# Editing a minibinder against PFLU_5418

The target is the UPF0250 protein PFLU_5418 from Pseudomonas fluorescens.

Target sequence: MTDKEVKAPKIEFPVVDYPIKVISDTGVGRKDLILEIVRKHATINDQRVDERSSSTGKYTTIQLHIVATDQDQLYNINSELRATGFVHMVL

Starting binder: SRREFIEYVYRRIKKNAKFKSVDDLVTMFKDFAENFTDIFPGVNPDDISEAEIRSAIEELIKRD

In silico complex, binder last:
Amino acid sequence: MTDKEVKAPKIEFPVVDYPIKVISDTGVGRKDLILEIVRKHATINDQRVDERSSSTGKYTTIQLHIVATDQDQLYNINSELRATGFVHMVL
Amino acid sequence: SRREFIEYVYRRIKKNAKFKSVDDLVTMFKDFAENFTDIFPGVNPDDISEAEIRSAIEELIKRD
Repeated sequence: MTDKEVKAPKIEFPVVDYPIKVISDTGVGRKDLILEIVRKHATINDQRVDERSSSTGKYTTIQLHIVATDQDQLYNINSELRATGFVHMVL
Repeated sequence: SRREFIEYVYRRIKKNAKFKSVDDLVTMFKDFAENFTDIFPGVNPDDISEAEIRSAIEELIKRD
């Protein structure tokens, strides 16, 4: 019963090179949509975008890096990515 | 340990991903596990058989 005791994973903004992993269903155009969504909220370091298929080929992981400015920004990115219906996890 | 890794990945999938069945969850585990090895550097997901994954997940579901 101590939710008042703040678990304090500290992010001190801005974070110039904040990593995000997006795990999604594999599909044509889904990477582009993910990047489009993230770009609405943040500057992406385009030189640090990696894409990997899962061993079964069913899922794709995109690792990207942004300039993170505040927690609301990160929340909005997560929410909009998940709203696509094909994004399973944002890490 | 391998069991701690399995539980961690299971909890992240259950909290954050959409799945329809235990089979779906096992498939997701097999495909997603690589994304979590930085947290458990001594664990190689390739060494964990599907049978071990399924058995552990079924036990965790039973406790939930």

All structures and binding changes here are a computational model's predictions, not experimental observations.

## Helix 2 against the target's strands

What does the edit N35S do in the binder's helix 2?

Prediction: The mutant is less likely to bind than the starting design, by the model. N35 rests against target I23 and T61, hydrogen-bonding to T61 and, through its backbone, to target K21. The shorter serine may not span this site, but the mutant cannot be placed reliably.

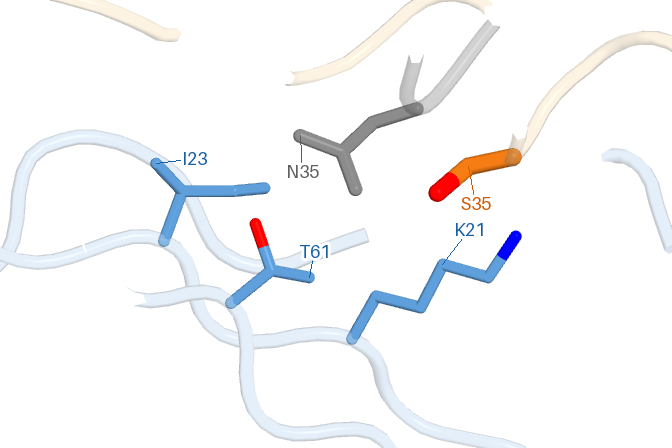
N35S beside target K21, I23 and T61, with the old side chain gray, the new one orange and target residues blue. These views use one predicted model apiece and draw its polar contacts as dashes; some don't hold up in repeat predictions, and the text doesn't count them.

How does D24E+N35D, also in helix 2, compare?

Prediction: The calculation disfavors it. Binder D24 only grazes target Y59, while N35D puts a charge at a closely engaged position. With no dependable structure, neither edit can be singled out.

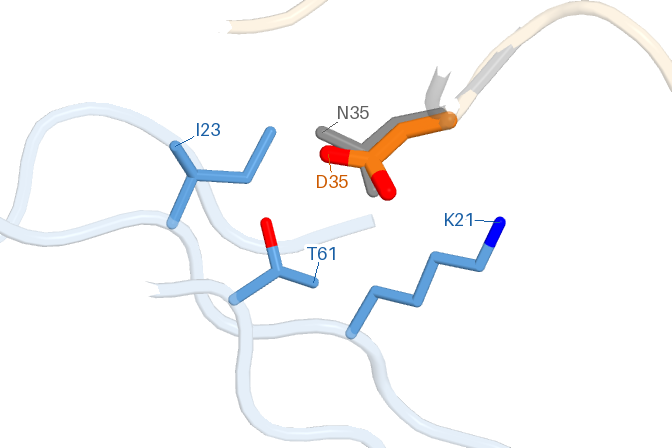
N35D laid onto the earlier design's pose, with target K21, I23 and T61.

What about F32I+N35D?

Prediction: This pair is inferior by the score. The binder's F32 ring, in helix 2, lies against target I23, Y59, H88 and M89. Isoleucine may cover less of that surface, but the mutant's placement is uncertain and N35D could account for the loss.

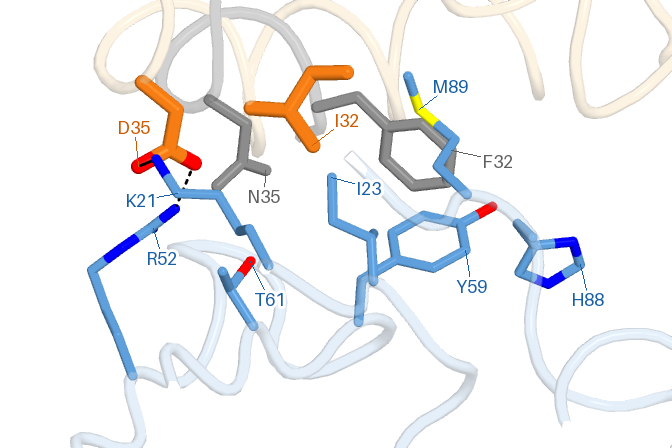
F32I+N35D among target K21, I23, R52, Y59, T61, H88 and M89.

## Helix 1, the adjoining loop and helix 2

Does R12N in helix 1 make a difference?

Prediction: The mutant is about as likely to bind, by the model, and is not kept. Either side chain only brushes target M89 and L91. Binder I13 gains packing on M89 and binder N16 a hydrogen bond to target R82, without net benefit.

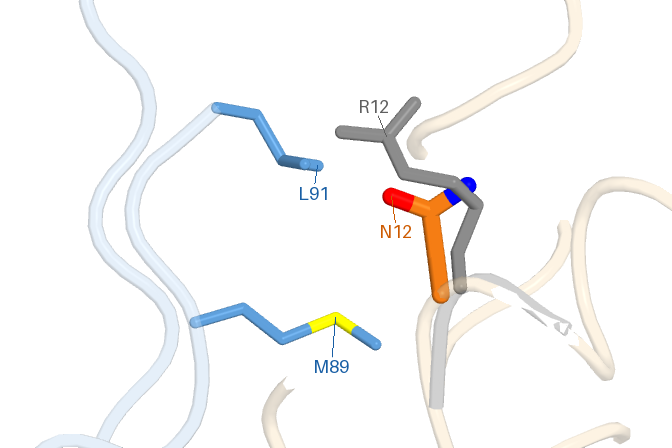
R12N near target M89 and L91.

What follows from K18T in the binder's loop?

Prediction: The two designs are about level by the score. Neither lysine nor threonine holds a lasting contact with the target, which probably explains the tolerance. K18 stays.

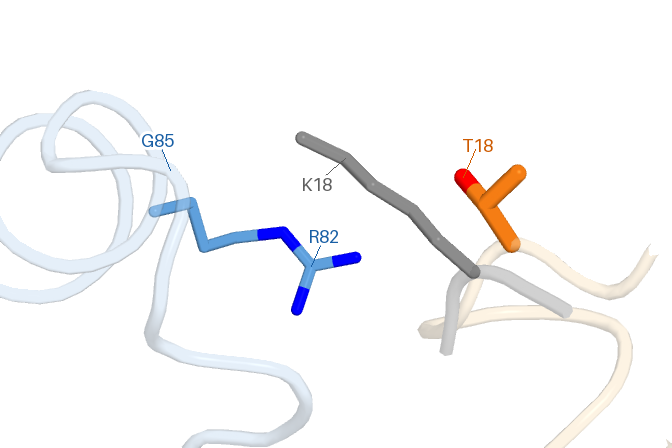
K18T with target R82 and G85.

How does A17L+D31H, in the loop and helix 2, fare?

Prediction: It is disfavored by the calculation. Binder A17 scarcely reaches the target, whereas D31 nestles against target S54, T56 and Y59 and hydrogen-bonds to S55 and T56. A bulky histidine may disrupt this polar site, though the mutant has no trustworthy pose and A17L could contribute.

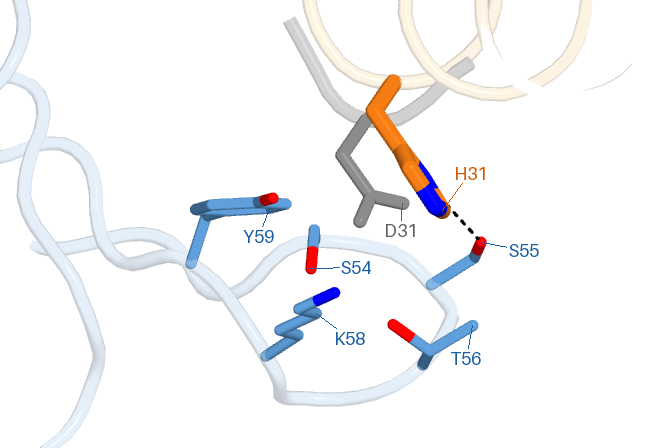
D31H beside target S54, S55, T56, K58 and Y59.

What does N35D do alone?

Prediction: By the model, binding becomes less likely. Aspartate is similar in size to asparagine but cannot donate a side-chain hydrogen bond, which might matter beside target T61. No reliable structure confirms this, but the edit alone could explain both earlier pairs containing it.

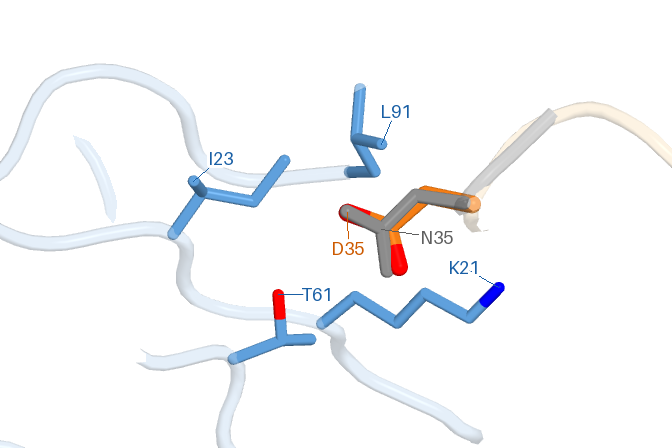
N35D superimposed on the earlier design's pose, with target K21, I23, T61 and L91.

Where does R12E+I48L stand?

Prediction: It is inferior by the score, so the starting binder remains the best design so far. R12E reverses a charge at the interface's edge, and binder loop residue I48 has no stable target contact. The mutant's placement is unresolved, and these sparse contacts do not explain the loss.

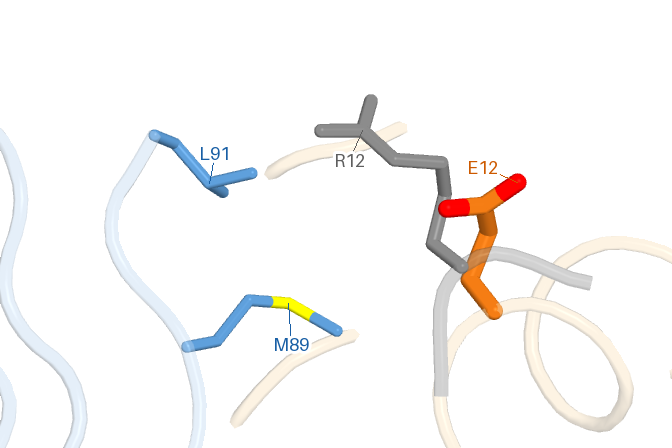
R12E near target M89 and L91.

What happens with A17M in the loop?

Prediction: The mutant is far more likely to bind, by the model, and becomes the best design so far. Alanine only skims target R82, H88 and M89, while methionine settles against target Y59, H88 and M89. Its long, flexible, nonpolar side chain plausibly fills space that alanine leaves empty.

Other binder residues adjust. R12 now meets M89, D31 adds a hydrogen bond to target S54, N16 bonds to R82 through its side chain instead of its backbone, and F32 leaves H88.

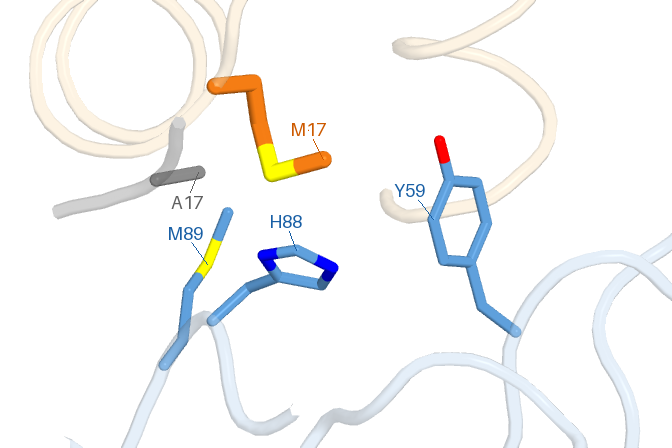
A17M with target Y59, H88 and M89.

## Around the target's S54–T56 loop

What is the effect of D31E on the binder carrying M17?

Prediction: The calculation disfavors the mutant. Glutamate keeps the charge and still hydrogen-bonds to target S54, S55 and T56, but its bond to S55 moves from that residue's backbone to its side chain. The extra carbon may fit this loop less well.

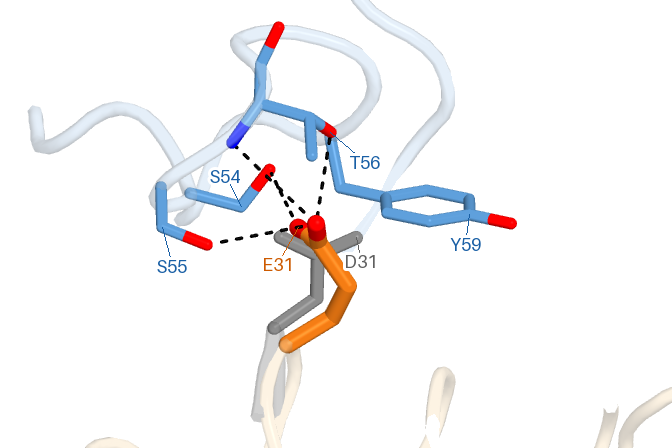
D31E beside target S54, S55, T56 and Y59.

How does K30E+E34Q in helix 2 turn out?

Prediction: It is neither favored nor disfavored by the calculation, and is set aside. Binder E30 gains a backbone hydrogen bond to target S55, while Q34 loosens the contact E34 has with target R52. Binder R12 also loses a salt bridge to target D3. These changes may offset one another.

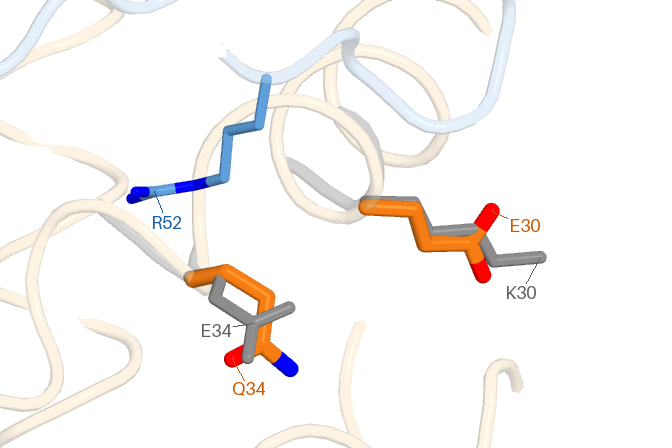
K30E+E34Q with target R52.

## The end of helix 1

Does K15N matter?

Prediction: Yes, the mutant is inferior by the score. Binder K15 lightly touches target D3, whereas asparagine makes no persistent contact. Losing a positive charge near that acid may contribute, but so faint a contact is a weak explanation.

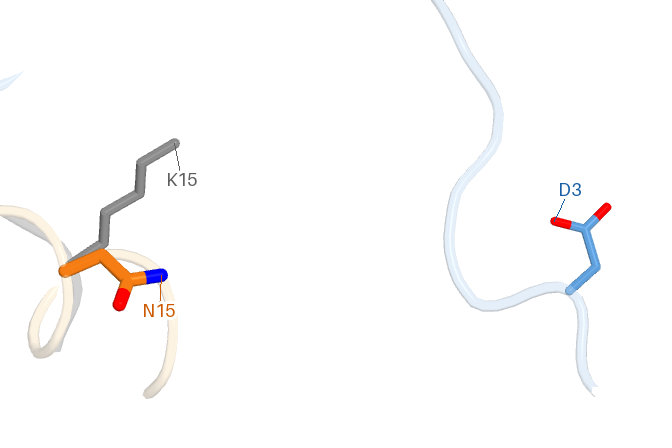
K15N near target D3.

What comes of N16L+M17F?

Prediction: Binding is far less likely, by the model. Leucine cannot make N16's side-chain hydrogen bond to target R82, and a rigid phenylalanine may not fit where methionine meets target Y59, H88 and M89. No convincing complex emerges, and either edit or both could be responsible.

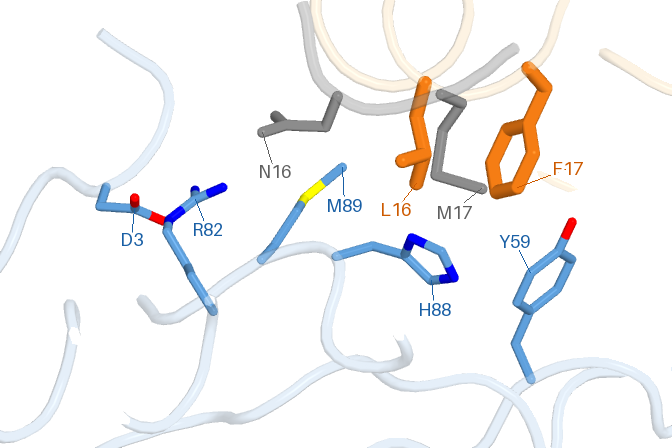
N16L+M17F among target D3, Y59, R82, H88 and M89.

## Opposite target R52

What does E34P+N35D do in helix 2?

Prediction: The pair is superior by the score and joins A17M in the best design so far. Proline preserves the packing against target R52. D35 retains asparagine's contacts with target K21, I23 and T61, and replaces a hydrogen bond to R52 with a salt bridge. Binder D31 gains a backbone hydrogen bond to R52, while binder R12 loses its hold on target D3 and M89.

N35D alone is disfavored in the starting binder, so context matters. Removing the neighboring acid may free R52 to pair with D35, proline may reshape the helix, or M17 may steady the complex. No mutant separates these possibilities.

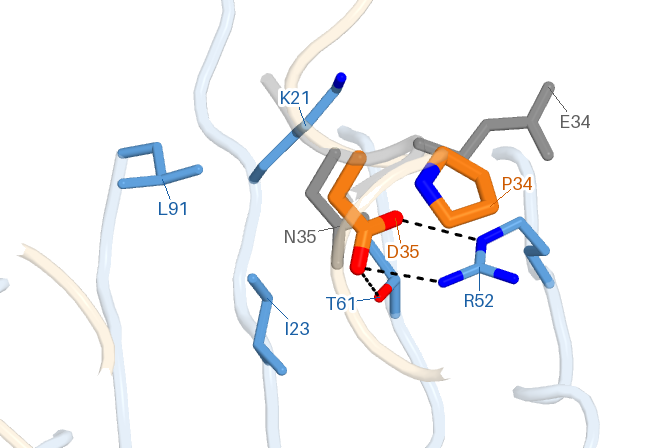
E34P+N35D with target K21, I23, R52, T61 and L91.

How does this binder respond to D35T?

Prediction: The mutant is strongly disfavored by the calculation. Threonine hydrogen-bonds to target K21, R52 and T61, but gives up the R52 salt bridge and the packing on T61. Binder D31 also loses its bond to target S54. In this setting, aspartate's charge and shape both seem valuable.

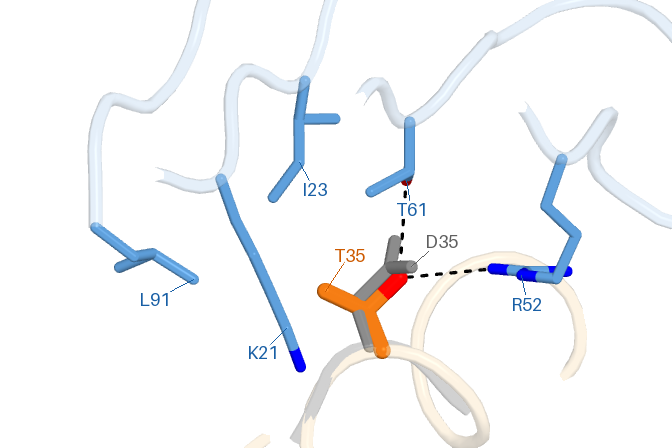
D35T beside target K21, I23, R52, T61 and L91.

## Around target M89

What does R12E do by itself?

Prediction: By the model, the chance of binding is about unchanged, and R12 stays. Both residues merely graze target M89, while binder F36 gains packing there. The earlier loss with R12E+I48L may therefore reflect I48L or the different background.

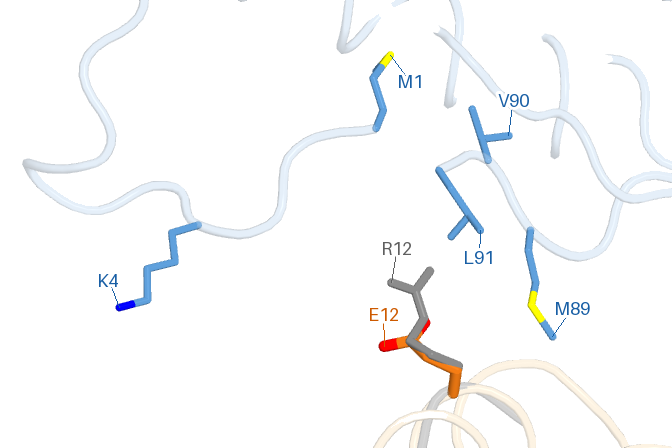
R12E with target M1, K4, M89, V90 and L91.

And F32I alone?

Prediction: It is roughly equal by the score and is not adopted. Isoleucine keeps target Y59 but loses target I23 and M89, and binder D31 loses its bond to target S54. Binder R12 regains packing on M89 and a salt bridge to target D3, which may compensate.

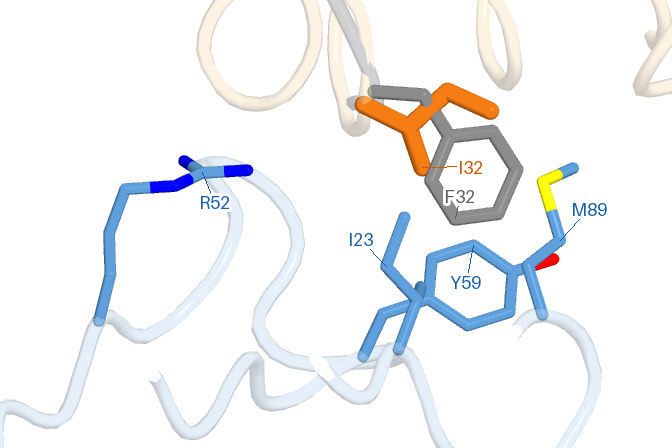
F32I among target I23, R52, Y59 and M89.

## The whole interface

The best design overall carries A17M+E34P+N35D and is far more likely to bind than the start, by the model, with a confidently predicted interface.

Final binder: SRREFIEYVYRRIKKNMKFKSVDDLVTMFKDFAPDFTDIFPGVNPDDISEAEIRSAIEELIKRD

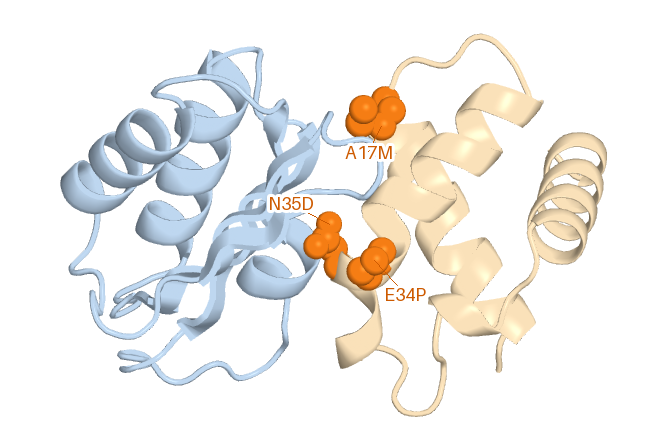
The final complex, with the target pale blue, the binder pale orange and side chains that differ from the start as orange spheres.

The predictions favor nonpolar cover for the target's strands. The clearest gain is a flexible methionine at binder position 17, against target Y59, H88 and M89. Binder F32 covers target I23, Y59 and M89, though isoleucine is tolerated, and binder F36 covers target L91.

Around this patch, they favor closely fitted polar groups: binder N16 for target R82, the short acid D31 for the target's S54–T56 loop, and binder D35 for target R52, a benefit seen only alongside P34 and M17. Binder D38 adds a modelled salt bridge to target K21, untested by any edit.

The calculation argues against lengthening binder D31, placing serine or threonine at 35, replacing K15 with asparagine, or combining leucine at 16 with phenylalanine at 17. The single edits tried at binder positions 12 and 18 make little predicted difference.